# Fitting a minibinder to a DUF438 domain

The surface we are looking at belongs to a bacterial DUF438 domain-containing protein. Strands and short helices form a largely nonpolar hollow, bordered by loops rich in charged and polar side chains. A 93-residue minibinder lays two helices along that border and reaches into the hollow with its C-terminal tail.

Here is the target: MIENLSWSVLKSILNTLPLEITFVGEDDSVRYFSGSGRGIFPRDPSLIGMKVQDCHPASSRPAVNRLLDSFKNDRASFAESWMNKDGKKIYVRYAAVRSDDGRYLGCVETVQDITDIQKLQGEKRLD

And here is the starting binder: MSEEEKEIAREVREQVELNLEEINEANKEEGLPPLSEEDKEDLREAFALVAEGKLDDYRDLLEEIMGGKFSPDAVRRAAAQILSVANPGSIHN

Structure prediction before any mutation:
């Protein structure tokens, strides 16, 4: 598999990225979130193992199911949304995670504050 | 407070009351006593911390009040649903 990469180093890499990452497995259970869970969308360790549908009120579940079903049935492989939250521009992207043979493994969500990225002008190179 | 913040606060209050009823029902199914009014106030205080994102304070208070009185799965679901209502825009919330 990954020959020179331990789980602890992989976890540190994920926590170093400027992204909040959440992974929901093929059974719709929440399996992982990066960081402390004190970011843009707060997450508690008790979330691990819950079905993602159970994390939402009944009124929100149809949208959750439509997204996940689209990935499971190979109708889509990503979706994105963006919003204003607490004075920031937040970008959210969902992607189907698939094995080499195309089997659905789950859905990864990335969340990013793009407020400053939106303002970038010109080019900047490393000195 | 902005109009969006007022709407979220209203939705959070409504969600908390729905979750109290769900915890009460889950207690019944699991052979636990129904929630007293004191239990409901304790849970409202804990879930207010959840809605504010104060998850460490929530965990501390929950440990203090839990004592086997509440369905653990129903409390977990309540906290997750309240986070979702208080912080709309994430499906993996």
């Amino acid at each position: 598999m990954i020959e020179n990469l331990s789980w602890s180093v992989l976890k540190s890499i994920l926590n170093t990225l400027p992204l909040e990452i959440t992974f929901v497995g093929e059974d719709d259970s929440v399996r992982y979130f990066s960081g402390s869970g004190r970011g843009i969308f707060p997450r508690d360790p008790s979330l691990i193992g819950m079905k993602v549908q159970d994390c939402h009120p009944a009124s929100s579940r149809p949208a959750v199911n439509r997204l996940l079903d689209s990935f499971k049935n190979d109708r889509a492989s990503f979706a994105e949304s963006w919003m204003n939250k607490d004075g920031k521009k937040i970008y959210v992207r969902y992607a189907a995670v698939r094995s080499d043979d195309g089997r659905y493994l789950g859905c990864v969500e990335t969340v990013q504050d793009i407020t400053d990225i939106q303002k970038l002008q010109g080019e900047k190179r490393l000195d | 407070m902005s109009e969006e913040e007022k709407e979220i606060a209203r939705e959070v209050r409504e969600q908390v009351e729905l979750n109290l009823e769900e915890i009460n029902e889950a207690n019944k199914e699991e052979g636990l006593p129904p929630l007293s009014e004191e239990d409901k106030e304790d849970l409202r205080e804990a879930f207010a911390l959840v809605a504010e994102g104060k998850l460490d304070d929530y965990r501390d208070l929950l440990e203090e009040i839990m004592g086997g009185k509440f369905s653990p799965d129903a409390v977990r679901r309540a906290a997750a649903q309240i986070l979702s209502v208080a912080n709309p825009g994430s499906i993996h919330n």

Each trial makes one or more swaps in the best binder so far, which we call the working design. Every structure and effect you will meet comes from comparing computed models of the interface, with nothing measured.

## The tail and its neighboring helix

We begin with Ile91 to Leu. This tail isoleucine touches target Val64, Leu67 and Tyr94, while its backbone hydrogen-bonds to target His56 and Tyr94. With the swap, the complex is predicted to be less stable, so isoleucine stays. Leucine leaves target Val64 and Leu67 for Val52, and binder His92 loses target Cys107 and Glu109. Moving a single branch point apparently unsettles the neighbor too.

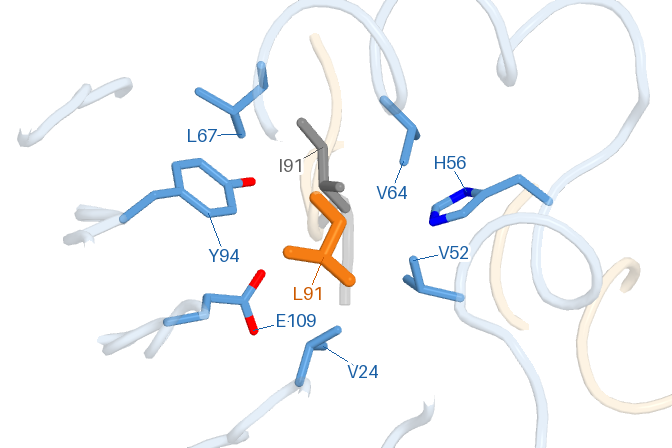
Ile91 to Leu, with the old side chain gray, the new one orange, and target residues including Val52, Val64 and Tyr94 blue. Dashes in these pictures mark polar contacts in a single prediction; the text goes by what most predictions agree on, which may be fewer bonds.

Next come Ala80 to Val, Gly89 to Asp and Asn93 to Tyr. The alanine rests against target Met50 and Cys55, the glycine skims target Phe41 and its surroundings, and the asparagine hydrogen-bonds to target Arg43. This variant is expected to bind far less tightly than the working design. It cannot be placed reliably, so we have no contacts to explain why.

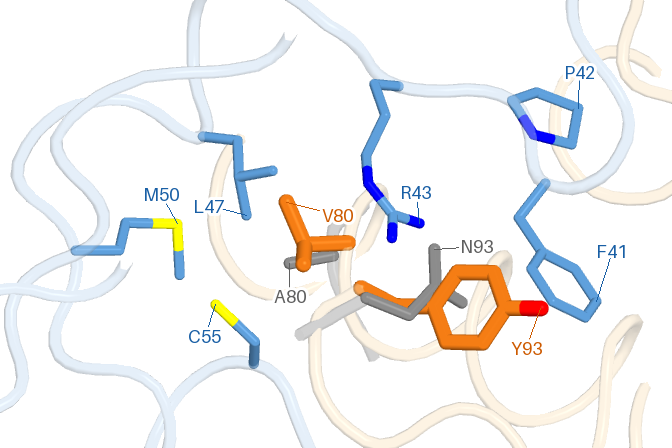
Asn93 to Tyr and Ala80 to Val, with target Arg43, Met50 and Cys55.

Now take Arg76 to Glu, Ser90 to Gly and Asn93 to Asp. The arginine touches target Met50 and hydrogen-bonds to the backbone of target Ser46. The serine meets target Phe41, Arg43 and Glu109, and the asparagine shares that Arg43. The set is predicted to be very detrimental to binding. No trustworthy placement emerges, though a more flexible, more acidic tail is a possible cause.

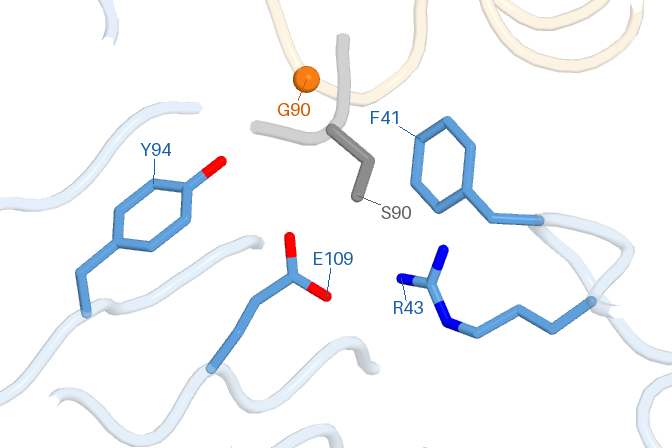
Ser90 to Gly, overlaid on the earlier pose beside target Phe41, Arg43 and Glu109.

Consider Gln81 to Val, Ser84 to Trp and Gly89 to Asp. The glutamine hydrogen-bonds to the backbone of target Asp54, the serine bonds to target His56, and the glycine only brushes the surface. Given these swaps, the modelled complex is much less stable. Tryptophan keeps the serine's bond, but valine loses the glutamine's, and aspartate lands near target Glu109. That meeting of negative charges may contribute, as may binder Ser90 letting go of target Phe41 and Arg43.

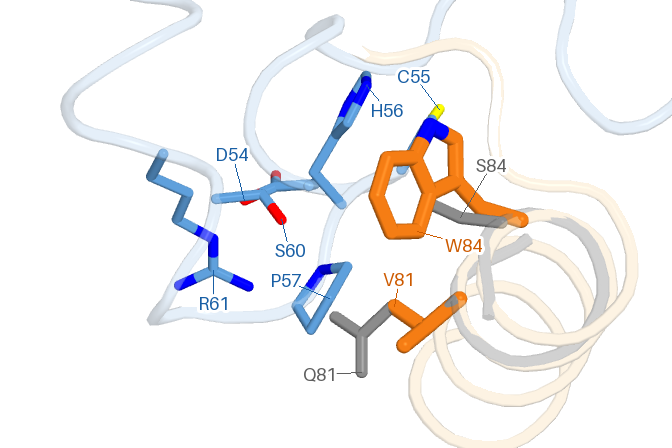
Gln81 to Val and Ser84 to Trp, with target Asp54, His56 and Pro57.

Asn93 to Ala removes the terminal side chain's hydrogen bond to target Arg43. The variant is predicted to bind more tightly and becomes the working design. Alanine reaches the same arginine through its backbone and settles against target Leu47 and Cys55. A small nonpolar group seems to suit this corner, even though binder Arg77 loses touch with target Asp54.

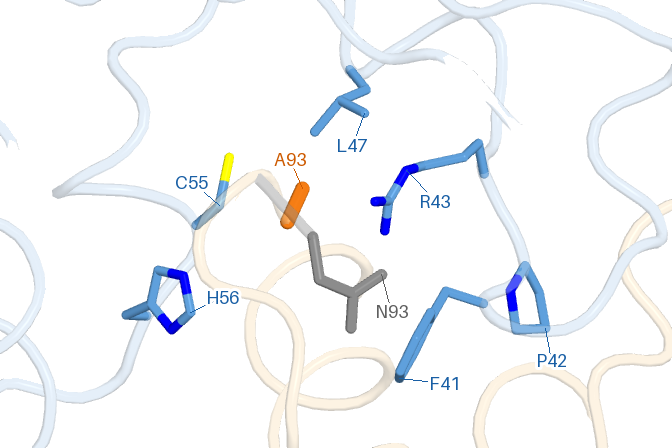
Asn93 to Ala, with target Arg43, Leu47 and Cys55.

On that design we try Gln81 to Ala, Ile91 to Gly and His92 to Ile. The glutamine lies along target Asp54, Cys55 and His56, the isoleucine against target Val64 and Leu67, and the histidine across target Thr22, Val24, Tyr94, Cys107 and Glu109. The combination is expected to harm binding and is dropped. The new Ile92 still covers the strands, but Gly91 keeps only backbone bonds and Ala81 hardly reaches the target. Lost side-chain contact is a plausible cost.

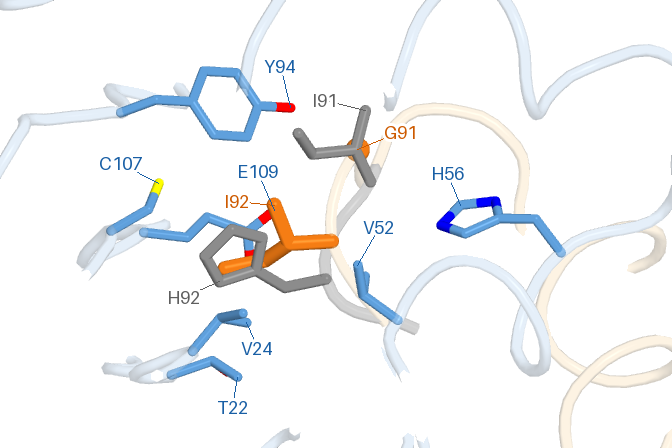
His92 to Ile and Ile91 to Gly, with target Val24, Val52 and Tyr94.

## The helices along the border

Here we have Gly53 to Thr, Leu55 to His and Val85 to Met. The glycine grazes target Pro42, the leucine lies against target Arg38, Pro42, Arg43 and Asp44, and the valine meets target Pro57. If the binder takes all three, the predicted complex is far less stable. The binder sits differently, and none of the new residues holds a lasting contact. Extra bulk or polarity may spoil the original seating.

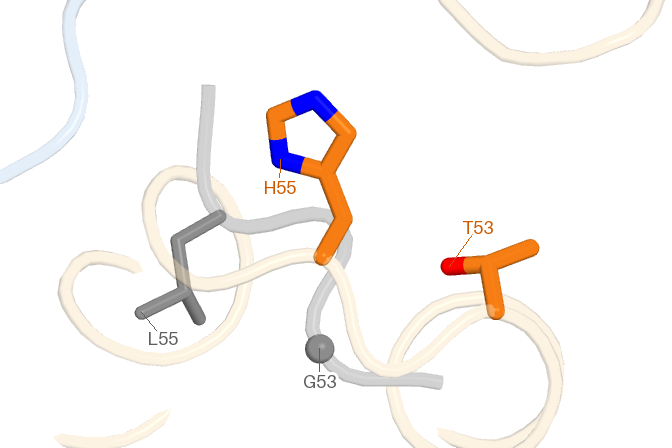
Leu55 to His and Gly53 to Thr, with the two designs superimposed.

Another trial combines Gly53 to Ser, Arg76 to Met and Ala93 to Arg. The glycine is beside target Pro42, the arginine at target Ser46 and Met50, and the alanine against target Leu47 and Cys55. Computed binding is much weaker. The binder shifts, with Arg93 only brushing target Ser59 and Ser60, Met76 losing the backbone bond, and Ser53 making no lasting contact. Perhaps a long, charged side chain cannot fit alanine's corner.

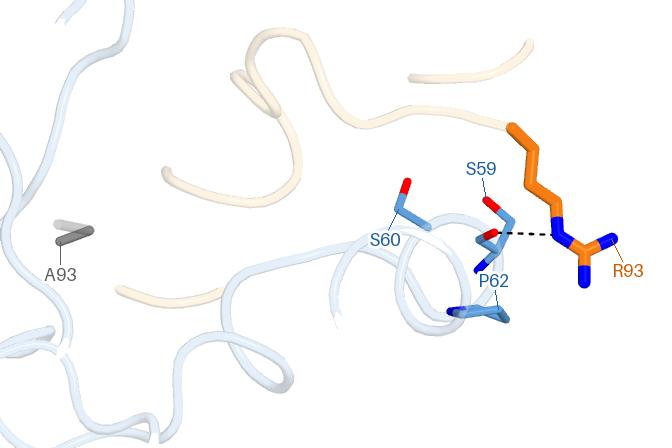
Ala93 to Arg, with the designs superimposed near target Ser59, Ser60 and Pro62.

Arg59 to Gln changes a residue that forms a salt bridge with target Asp44 while sitting near the positive target Arg38. The swap is predicted to be about neutral, so arginine stays. Glutamine hydrogen-bonds to the same aspartate. Relief from repulsion may roughly offset the lost salt bridge.

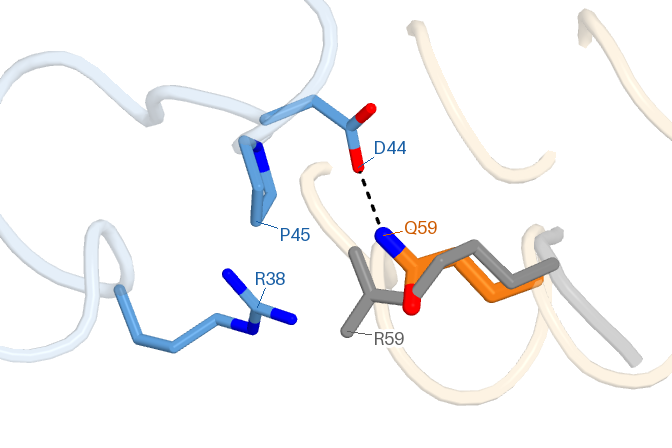
Arg59 to Gln, with target Arg38, Asp44 and Pro45.

We turn to Gln15 to Glu, Arg76 to Gln and Ile91 to Arg. The glutamine skims target Pro57, the arginine bonds to target Ser46, and the isoleucine leans on target Val64, Leu67 and Tyr94. With these swaps, the complex is expected to be far less stable. Binder positions 15 and 76 keep their contacts, but Arg91 abandons the nonpolar patch for target Ser60, and binder Ser90 loses its hydrogen bonds. The cost of burying a charge probably contributes.

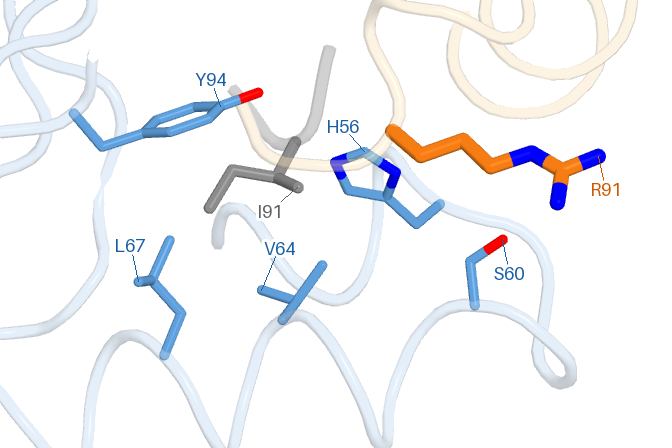
Ile91 to Arg, with target Ser60, Val64, Leu67 and Tyr94.

Arg76 to Lys keeps the positive charge beside target Ser46 and Met50. The variant is modelled to bind about as tightly as the working design and is not adopted. Lysine simply touches target Ser46, which suggests that arginine's hydrogen bond there adds little.

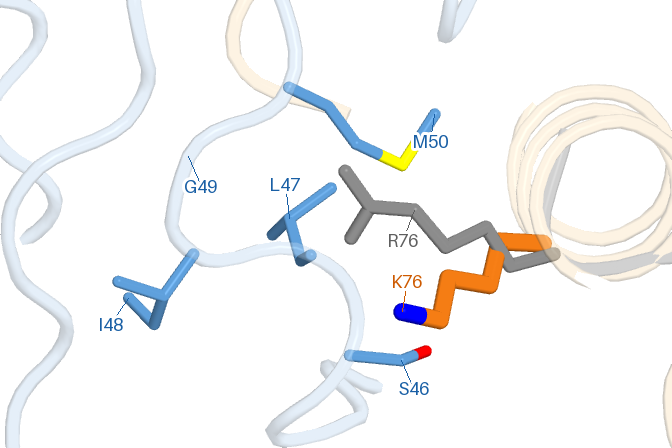
Arg76 to Lys, with target Ser46 and Met50.

## The hollow and its rim

Now come Arg59 to Tyr, Arg76 to Asn and His92 to Val. The arginines bond to target Asp44 and Ser46 respectively, and the histidine spans the strands, bonding to the backbone of target Cys107. Together the swaps are predicted to be detrimental. Tyrosine and asparagine stay with those partners, but valine moves toward target Val30, Leu47 and Val52, while binder Ile91 loses target Val64 and Leu67. A short side chain may let the tail slip.

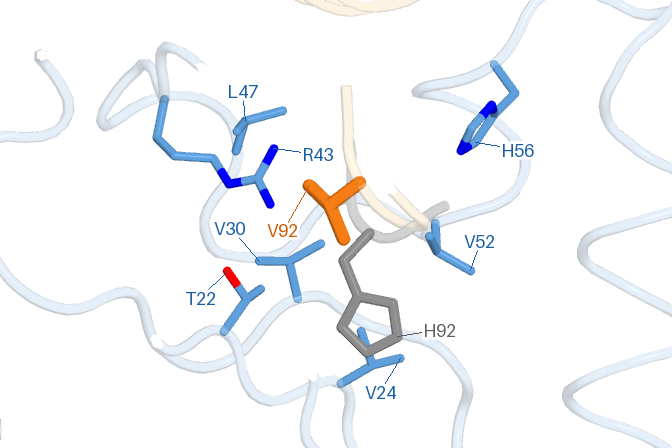
His92 to Val, with target Thr22, Val30, Leu47 and Val52.

Take Leu55 to Tyr, Ala80 to Thr and His92 to Gln. The leucine covers the target loop around Pro42, the alanine meets target Met50 and Cys55, and the histidine lies on the strands. Should the binder acquire these, the computed complex is much less stable. Glutamine reproduces histidine's contacts, whereas tyrosine retains only target Arg38 and threonine only target Cys55. That points toward a poorer fit at the rim, without isolating a cause.

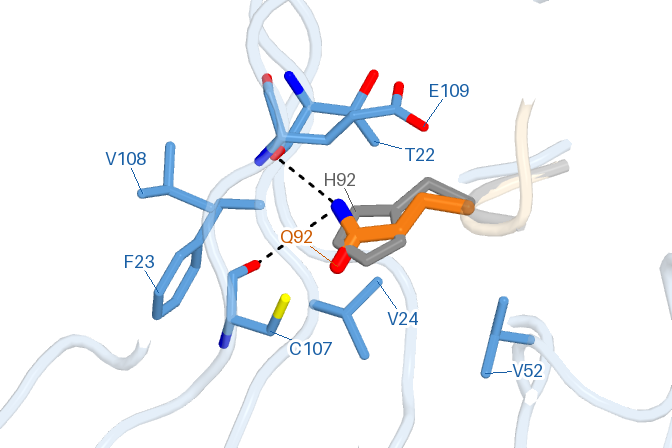
His92 to Gln, with target Thr22, Val24, Cys107 and Glu109.

Next are Asp56 to Gly, Ala80 to Glu and Asn87 to Ile. The aspartate forms a salt bridge with target Arg38, the alanine faces target Met50 and Cys55, and the asparagine hydrogen-bonds to target Lys85. This variant is predicted to bind far less tightly. Its position is too uncertain to read contacts from, but removing polar partners while pushing a charge toward nonpolar side chains could be costly.

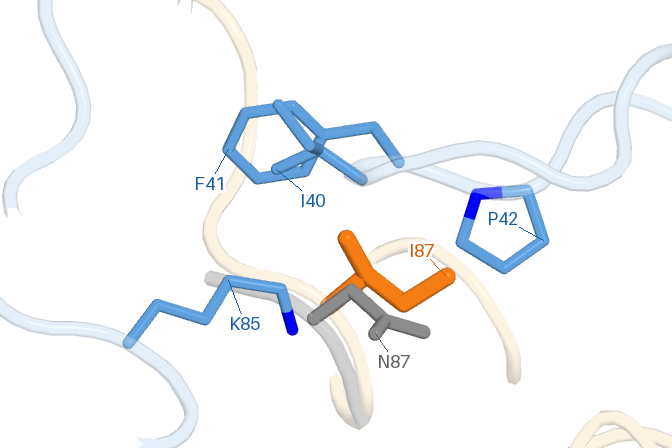
Asn87 to Ile, overlaid on the earlier pose beside target Phe41, Pro42 and Lys85.

Consider Arg59 to Gln, Ile91 to Leu and His92 to Phe. The arginine pairs with target Asp44, the isoleucine touches target Val64, Leu67 and Tyr94, and the histidine bonds to target Cys107. The set is expected to benefit binding, and all three swaps enter the working design.

Phenylalanine gives up that hydrogen bond but keeps the strand contacts and adds target Val52 and Leu68. Leucine holds isoleucine's partners and adds target Ala63, while glutamine bonds to target Asp44. Since the glutamine alone is neutral and the leucine alone unfavorable, we can infer that phenylalanine, perhaps in partnership with leucine, fills the hollow better.

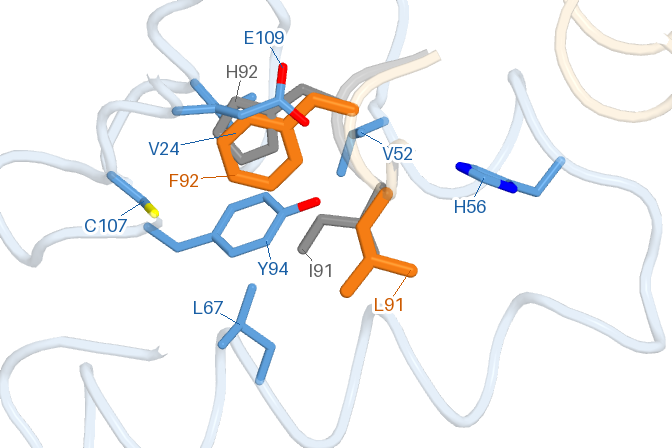
His92 to Phe and Ile91 to Leu, with target Val24, Val52, Leu67 and Tyr94.

From there we try Val50 to Ala, Arg76 to His and Leu83 to Met. The valine has no regular partner on the target, the arginine meets target Ser46 and Met50, and the leucine touches target Pro42. With these swaps, the complex is predicted to be more stable, and we carry them forward. Alanine stays clear of the target, histidine touches target Ser46, and methionine grazes target Pro42 and Asp44. The contacts thin out, so they do not explain the gain.

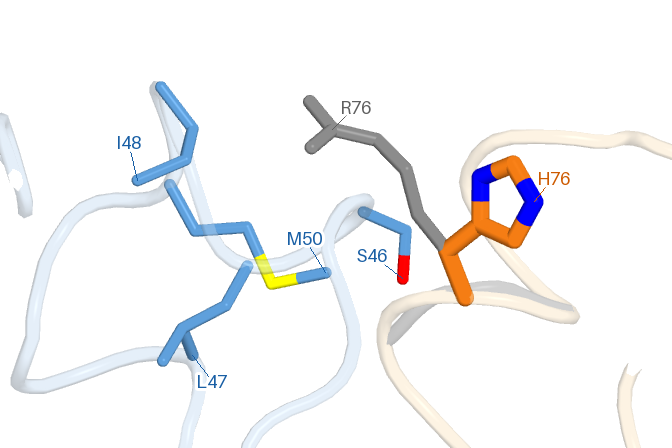
Arg76 to His, with target Ser46, Leu47 and Met50.

Now take His76 to Arg, Gln81 to Lys and Phe92 to His. The histidine touches target Ser46, the glutamine bonds to target Asp54, and the phenylalanine fills the hollow. Modelled binding is far weaker. Arg76 recovers its earlier contacts, but Lys81 loses the bond and approaches the positive target Arg61, while His92 touches only target Glu109. Repulsion and an emptier hollow may both matter.

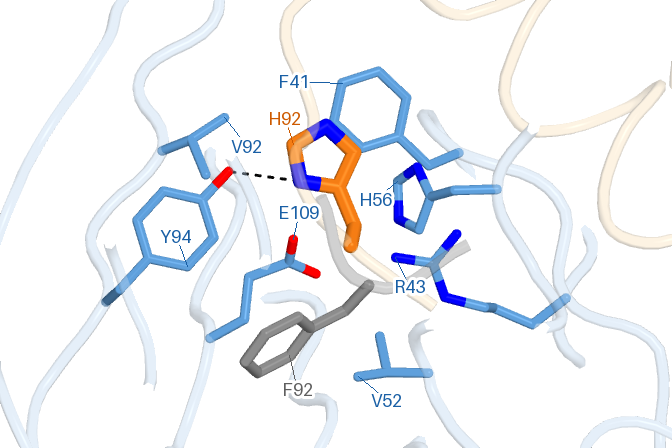
Phe92 to His, with target Val52, Tyr94 and Glu109.

We come to Leu55 to Phe, Ala80 to Trp and Leu91 to Ile. Binder Leu55 touches target Arg38, Pro42 and Arg43, the alanine touches target Met50 and Cys55, and binder Leu91 lies along target Ala63, Val64 and Leu67. The swaps are predicted to be strongly detrimental. Tryptophan spreads widely over the rim, yet Phe55 loses both arginines and Ile91 loses target Ala63 and Val64. Binder Ser84 also loses its bond to target His56. The bulky rings may disturb the fit elsewhere.

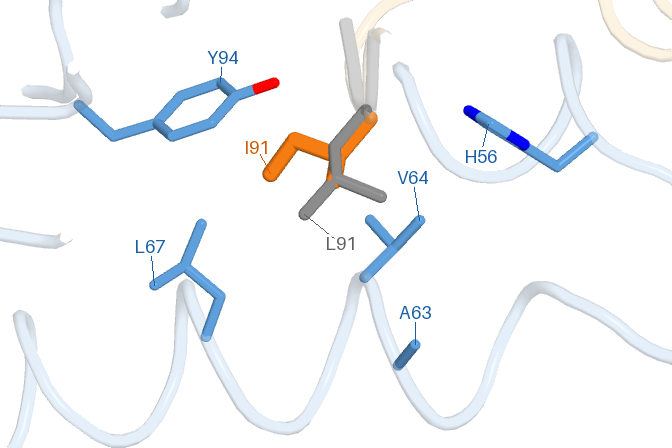
Leu91 to Ile, with target Ala63, Val64, Leu67 and Tyr94.

## The whole interface

The best design carries Val50 to Ala, Arg59 to Gln, Arg76 to His, Leu83 to Met, Ile91 to Leu, His92 to Phe and Asn93 to Ala. It is predicted to bind far better than the start, with a confidently modelled interface.

Its sequence is: MSEEEKEIAREVREQVELNLEEINEANKEEGLPPLSEEDKEDLREAFALAAEGKLDDYQDLLEEIMGGKFSPDAVHRAAAQIMSVANPGSLFA

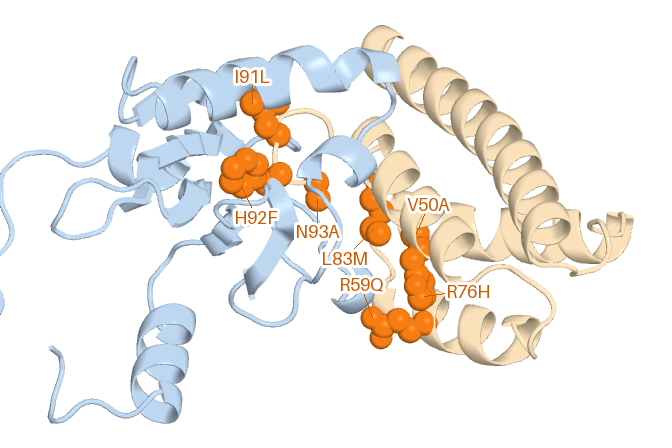
The whole complex, with the target pale blue, the binder pale orange, and side chains that differ from the start as orange spheres.

So what does this target want? The predictions favor a snug, nonpolar end to the binder's tail: phenylalanine at 92 across the strands, leucine at 91 when that phenylalanine accompanies it, and a small alanine at 93. Hydrogen bonds from the tail's backbone to target Arg43, His56 and Tyr94 help position these side chains.

Around the rim, the favored binder keeps Leu55 and a small Ala80 for close contact, with Asp56, Gln81, Ser84, Asn87 and Ser90 supplying polar partners. That evidence is softer, because these positions change only in combinations. Binder position 59 accepts arginine or glutamine, and 76 accepts arginine, lysine or histidine.

The predictions argue against combinations that enlarge binder positions 55 or 80, strip the side chain from 91, put charge at 91 or 93, or bring like charges near target Glu109 or Arg61. Above all, they favor judging neighbors together, since the same leucine at 91 fits poorly in one setting and well in another.